Biochemist: The target is human Mucin-6 (MUC6), with this sequence: GHCSLEGGSFVTTFDARPYRFHGTCTYILLQSPQLPEDGALMAVYDKSGVSHSETSLVAVVYLSRQDKIVISQDEVVTNNGEAKWLPYKTRNITVFRQTSTHLQMATSFGLELVVQLRPIFQAYVTVGPQFRGQTRGLCGNFNGDTTDDFTTSMGIAEGTASLFVDSWRAGNCPAALERETDPCS

The starting design is an 89-residue minibinder: SELRAIARVVYWTAALQLWDAERAFEAGNFEEAFEDAENAGKHIEQAIKLAEKAIKEGDTDPQTETLLKKAEKLAKYVERFIAKVAEEL

Backbone model:
């Protein structure tokens, strides 16, 4: 299964459903019982320097009870807030430079993350077949049916990307800044 | 600046620790929630110091000021959350 975060805020789910959103928060990309230690993959979005109304990916996070691995657009890689030299290895996770422009996080539990650093910060998530029907978050539910990929954190299938995306926020987001001017102005 | 880049990641780490603390609190694991919230507070203070140092050393990017303001707001929220958790201990 493949999920991609491309351009500023373009997402394609494991079931190949494309959508776009604008947000300045941390969002859950993927949760699954197949991820050990209550693991989750998350994405951080912030305002783009290109347009005030546009947002783009600024970091990808793998979070579990033991690890908080952050890979930022500024090429900072940390675990639990401490900077790490690549290649960086834990028991189940290896983060390494795949190419001059790409980093890879490989795991023993069927999750793979490839991060493109340049020219645009983008992320590509691959999961093994054991994840089929076992995922939730912005990457969808991986059940082969695009009609319910917009399933919220409460289990409700929505018709719009905005309600779906808002339900997958993780953490405290500054709502006052997000209520500013109309993007069309 | 390199200091702003590190400050951003430390800030996101704190936010993640707070998220863990809130899940632990909802599950009734109050000692775990307290520990995670305290760690979040320590990382927030680190992020604030790094952002302030970046400004002092000449970082004029408005994103640095925005980060500082976000970190200060999150610090206040974490303080209130720690007090809330402490009532359950």
């Amino acid at each position: 299964g493949h999920c991609s975060l491309e351009g500023g805020s373009f997402v394609t789910t494991f079931d190949a459903r494309p959508y776009r959103f604008h947000g300045t928060c941390t969002y859950i990309l993927l949760q699954s019982p197949q991820l050990p230690e209550d693991g989750a993959l998350m994405a951080v979005y912030d305002k783009s320097g290109v347009s005030h109304s546009e947002t783009s990916l600024v970091a990808v996070v793998y979070l579990s009870r033991q690890d908080k691995i952050v890979i930022s657009q500024d090429e900072v890689v940390t675990n639990n807030g401490e900077a790490k030299w690549l290649p960086y290895k834990t028991r189940n996770i290896t983060v390494f430079r795949q190419t001059s422009t790409h980093l890879q996080m490989a795991t023993s539990f069927g999750l793979e993350l490839v991060v493109q650093l340049r020219p645009i910060f983008q992320a590509y998530v691959t999961v093994g077949p054991q994840f089929r029907g076992q995922t939730r978050g912005l990457c969808g539910n991986f059940n082969g049916d695009t009609t319910d990929d917009f399933t919220t954190s409460m289990g409700i299938a929505e018709g719009t990307a905005s309600l779906f995306v808002d339900s997958w926020r993780a953490g405290n987001c500054p709502a006052a800044l997000e209520r500013e001017t109309d993007p069309c102005s | 600046s390199e200091l702003r880049a590190i400050a951003r990641v430390v800030y996101w780490t704190a936010a993640l620790q707070l998220w863990d603390a809130e899940r632990a609190f909802e599950a009734g694991n109050f000692e775990e929630a307290f520990e995670d919230a305290e760690n979040a507070g320590k990382h927030i203070e680190q992020a604030i110091k790094l952002a302030e140092k970046a400004i002092k050393e000449g970082d004029t990017d408005p994103q640095t000021e925005t980060l500082l303001k976000k970190a200060e707001k999150l610090a206040k929220y974490v303080e209130r959350f720690i007090a809330k958790v402490a009532e359950e201990l």

Where do they meet?

Structural biologist: Mostly along the binder's first helix. Its V9, W12, L16 and W19 cover target strands rich in nonpolar side chains, while its R8 and D20 form salt bridges with target D74 and K68. All structures and binding effects here come from computation rather than measurement.

Biochemist: What is the verdict on A5L?

Structural biologist: Strongly detrimental, by prediction. A5 in helix 1 rests against target D74, and with leucine the binder has no reliable placement. The spot may be too tight for a larger side chain.

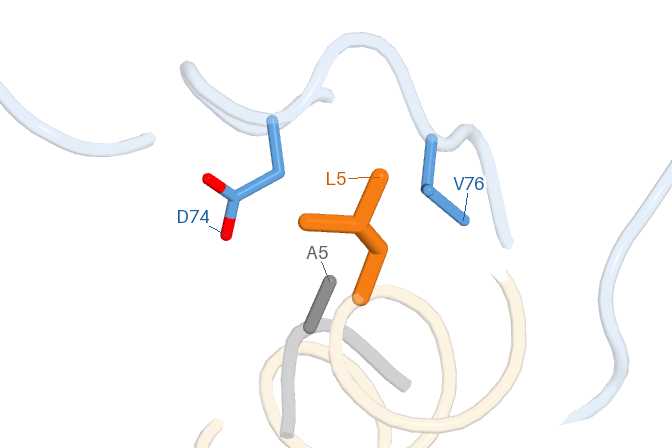
A5L near target D74 and V76, with the old side chain gray, the new one orange and target residues blue. Throughout, dashed lines are the polar contacts of just the one model drawn; a bond that most other predictions lack is treated as absent in the text.

Biochemist: How would you classify Y77F: enhancing, neutral or detrimental?

Structural biologist: Detrimental, with a large predicted loss. Y77 in helix 3 grazes target N172, whereas phenylalanine lies against target L177. Binder Y11 also meets target P174, and binder A15 and L16 gain backbone hydrogen bonds to N172. These added contacts leave the loss unexplained.

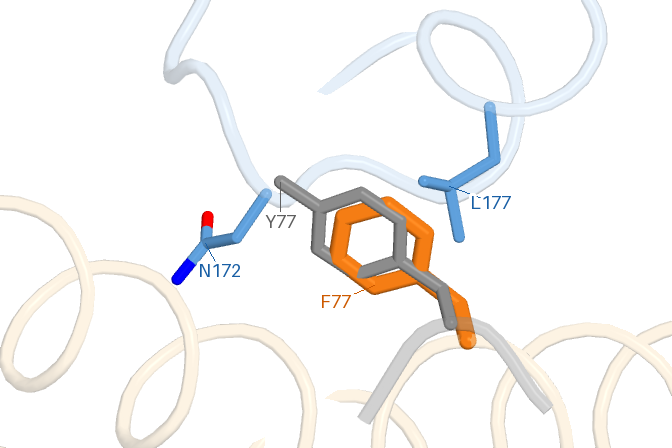
Y77F with target N172 and L177.

Biochemist: Consider Q46M. Does it raise, lower or preserve binding?

Structural biologist: It roughly preserves it in the model. Neither side chain keeps hold of the target from this helix 2 position. Binder T13 and W19 lose contact with target N80 and L63, respectively, at little apparent cost. The starting design remains the parent sequence.

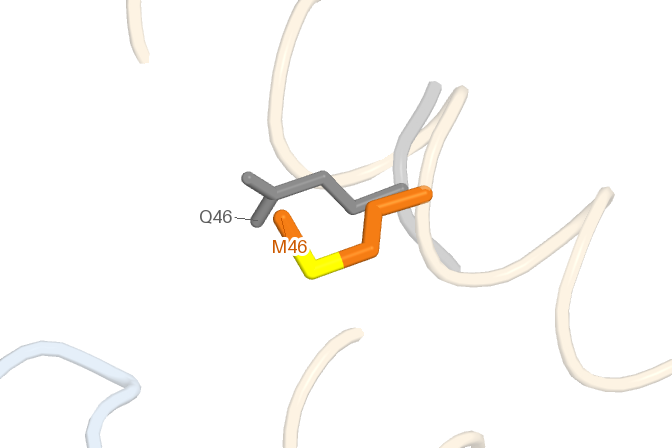
Q46M, with no target residue close enough to be drawn.

Biochemist: Is H43D harmful or helpful to the complex?

Structural biologist: Very harmful, as predicted here. H43 in helix 2 skims target loop residues N80 and G81, and the mutant has no convincing docked arrangement. A negative charge may be unwelcome beside a loop that also carries E82.

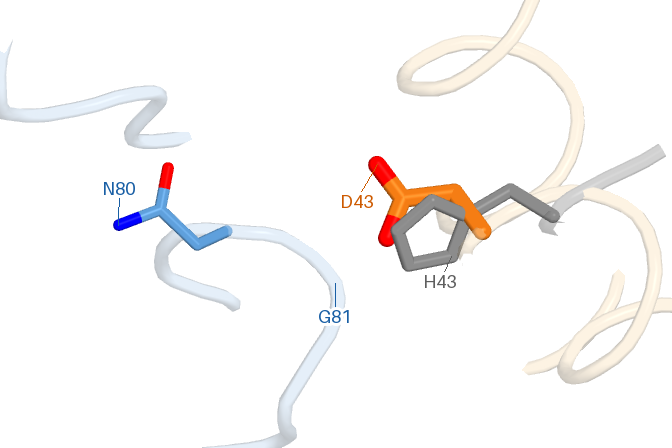
H43D with target N80 and G81.

Biochemist: I'm thinking about Q46R. Worth it?

Structural biologist: Probably, yes. A gain in binding is predicted. Where glutamine has no lasting partner, arginine hydrogen-bonds to the backbone of target G81 and forms a salt bridge with E82, although binder L16 leaves target L63. Since methionine brings no gain, charge and hydrogen bonding seem to matter here. This mutant becomes the parent sequence.

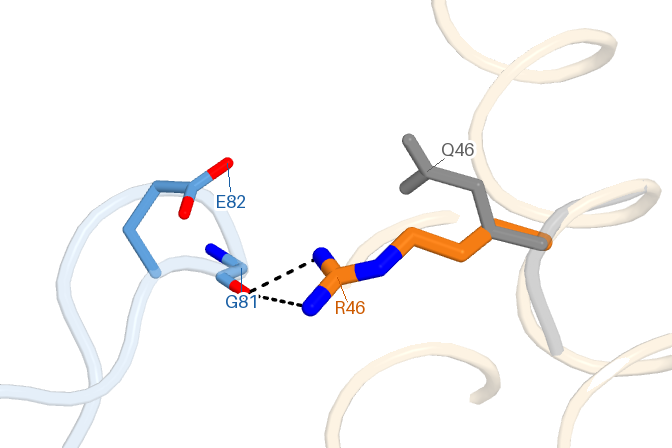
Q46R with target G81 and E82.

Biochemist: Your verdict on A5T?

Structural biologist: Predicted to be severely detrimental. Alanine's contact with target D74 gives way to an uncertain binding mode. Both leucine and the smaller, polar threonine fare badly, which suggests a size limit.

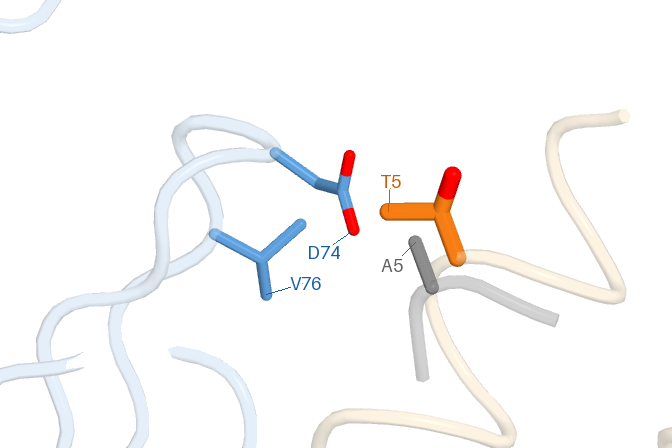
A5T with target D74 and V76.

Biochemist: Is R8Y enhancing, neutral or detrimental for affinity?

Structural biologist: Detrimental, by a wide computed margin. R8 in helix 1 hydrogen-bonds to target Q73 and pairs with D74, while the tyrosine mutant cannot be placed with confidence. Losing the positive charge is a plausible cause.

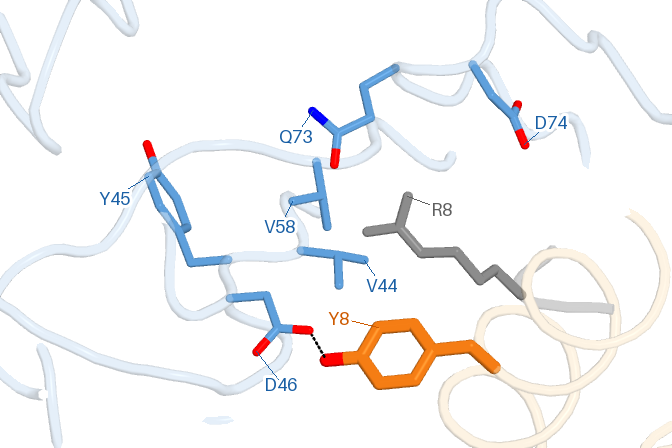
R8Y amid target residues including D46, V58, Q73 and D74.

Biochemist: Are R8Q, W12Y and L74T together harmful or helpful?

Structural biologist: Very harmful in the prediction, leaving no trustworthy pose. Glutamine removes the charge facing target D74, and tyrosine shrinks the ring that covers target V44, V58 and A59. Binder L74, in helix 3, has no stable target contact beforehand. The blame cannot be assigned to one substitution.

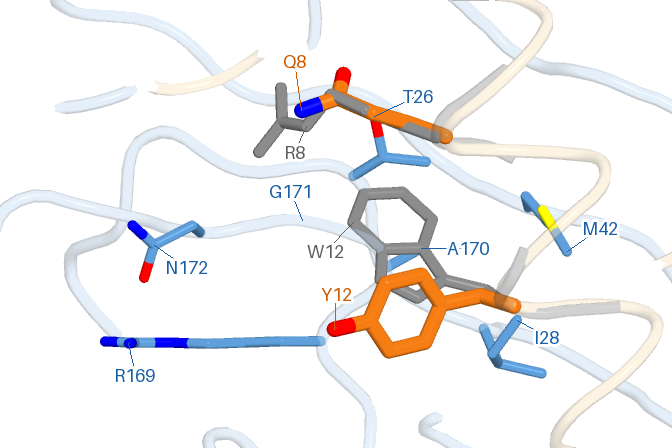
W12Y and R8Q, with the old binder laid onto the new pose, near target residues including I28, M42 and R169 to N172.

Biochemist: Would Q17K be worth making?

Structural biologist: Probably not; binding is predicted to fall sharply. Q17 in helix 1 leans on target K68, and the mutant finds no clear resting place. Repulsion between the two lysines is a likely reason.

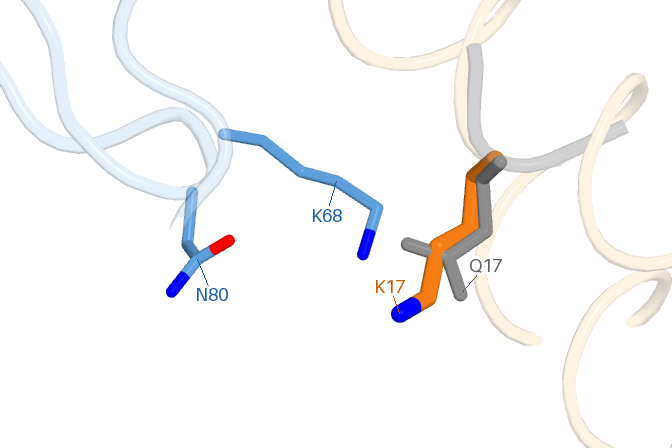
Q17K with target K68 and N80.

Biochemist: And the verdict on R8K, V10L and T66E combined?

Structural biologist: Beneficial, according to the prediction. In helix 1, lysine keeps the salt bridge to target D74 but drops the hydrogen bond to Q73, and leucine settles against target G81, which valine only brushes. In helix 3, glutamate pairs with target K47, where threonine has no regular partner. Binder A15 also gains target N172, while binder T13 loses its packing against N80 and G81. All three substitutions enter the parent sequence, though their individual contributions are unknown.

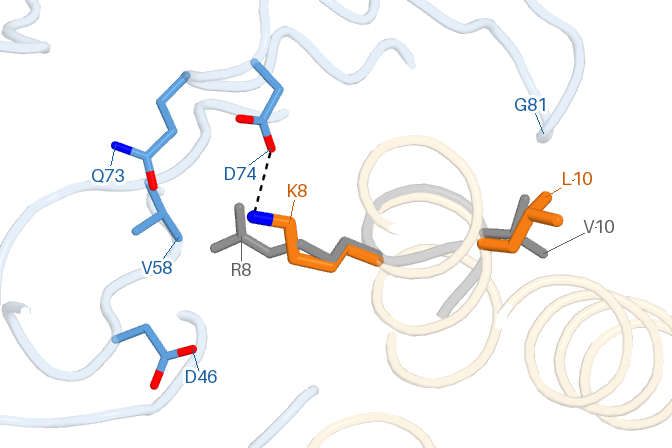
R8K and V10L with target residues including Q73, D74 and G81.

Biochemist: How would you classify the effect of L10N?

Structural biologist: Detrimental, with much weaker binding expected. Asparagine retains leucine's contact with target G81 and adds a hydrogen bond to its backbone. Some packing appears elsewhere, but binder V9 loses target V76, A15 loses target N172, and D20 loses its salt bridge to target K68. Those losses, and the cost of stripping water from an amide, may outweigh the new bond.

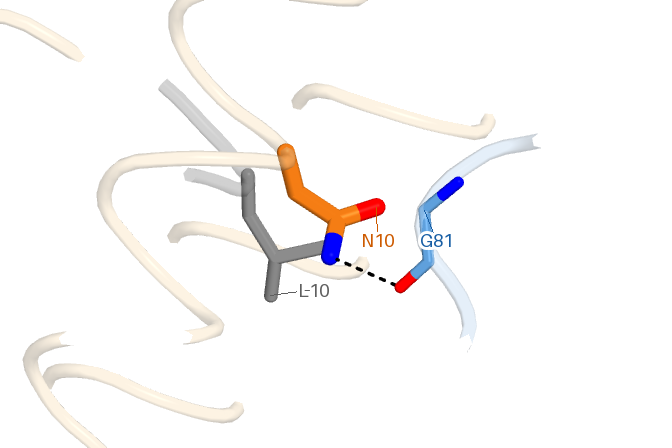
L10N with target G81.

Biochemist: Consider K8R, L10V and L16E. Do they raise, lower or preserve binding?

Structural biologist: They lower predicted binding greatly, and no dependable pose emerges. In the parent sequence, K8 pairs with target D74, L10 meets G81, and L16 covers target M42 and V61. The first two substitutions restore starting residues, so suspicion falls on putting glutamate against a nonpolar patch, although no mutant isolates it.

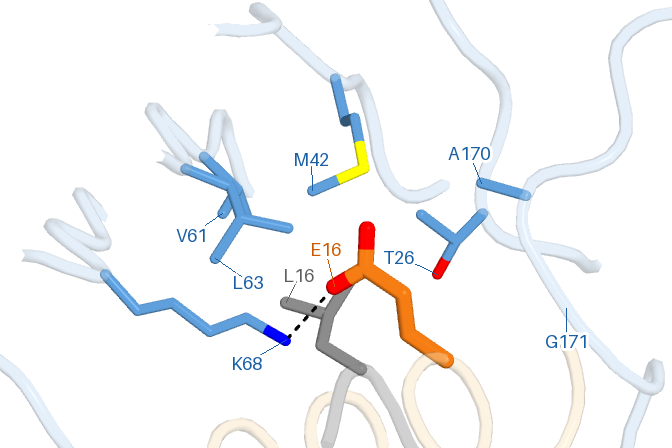
L16E amid target residues including M42, V61, L63 and K68.

Biochemist: Is D20E harmful or helpful?

Structural biologist: Helpful, as modelled. This helix 1 position keeps its salt bridge with target K68 and now reaches L63 too, presumably thanks to the extra methylene. Binder L16 shifts from target V61 to L63. The substitution joins the parent sequence.

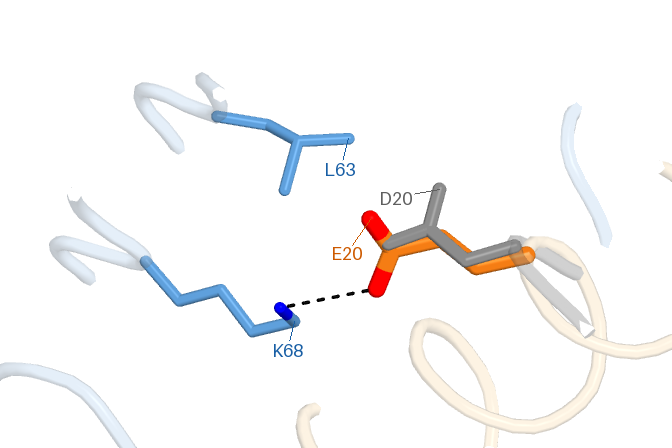
D20E with target L63 and K68.

Biochemist: What about T13E? Worth it?

Structural biologist: Probably not; a steep drop in binding is predicted. T13 in helix 1 only just reaches target V70 and G81. Glutamate presses against target K68 and V70 and hydrogen-bonds to T78 and the G81 backbone, while binder K70 gains a salt bridge to target D46. However, binder A15, Q17 and H43 lose their respective contacts with target N172, K68 and N80. The larger side chain may win its own contacts by disturbing the surrounding fit.

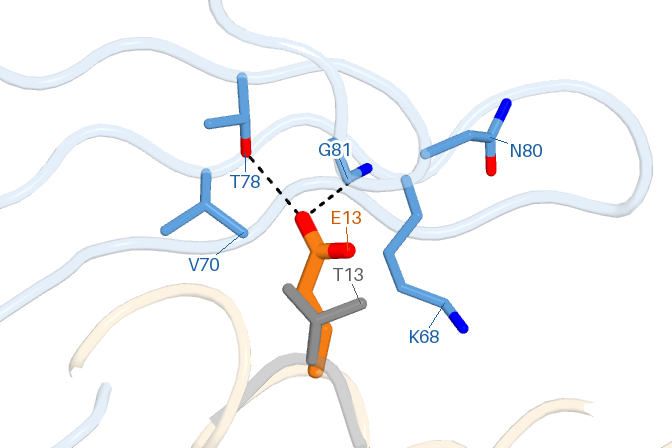
T13E with target K68, V70, T78, N80 and G81.

Biochemist: Which design ranks best overall?

Structural biologist: The one carrying R8K, V10L, D20E, Q46R and T66E. It has a confidently modelled interface and is predicted to bind far better than the start: SELRAIAKVLYWTAALQLWEAERAFEAGNFEEAFEDAENAGKHIERAIKLAEKAIKEGDTDPQTEELLKKAEKLAKYVERFIAKVAEEL

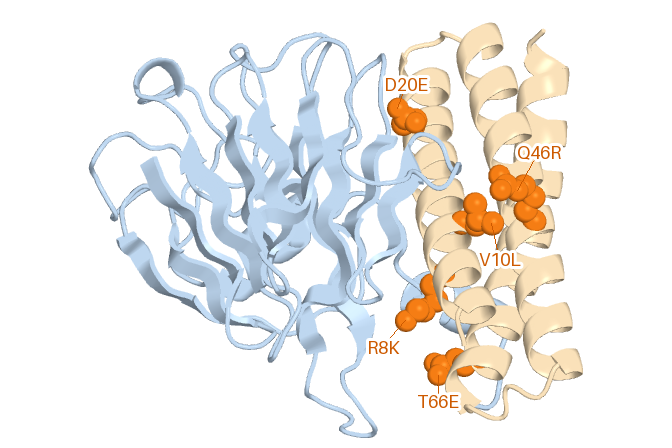
The whole final complex, with the target pale blue, the binder pale orange and side chains that differ from the start as orange spheres.

Biochemist: So what does this target want from a binder?

Structural biologist: The predictions favor a nonpolar face on helix 1: V9 against target V70, V76 and T78; W12 against V44, V58 and A59; and L16 and W19 around target M42. Flanking it, they favor complementary charges, with a cation at binder position 8 for target D74, glutamate at 20 for K68, and arginine at 46 for E82. Leucine at 10 by target G81 and glutamate at 66 by K47 also fit, though their benefit is seen only in combination.

They favor keeping the binder's small A5 and T13, along with Q17, H43 and Y77. They disfavor bulk at 5, an uncharged residue at 8, asparagine at 10, lysine at 17, and acidic side chains at 13, 43 and probably 16. Extra contacts alone do not assure better predicted binding.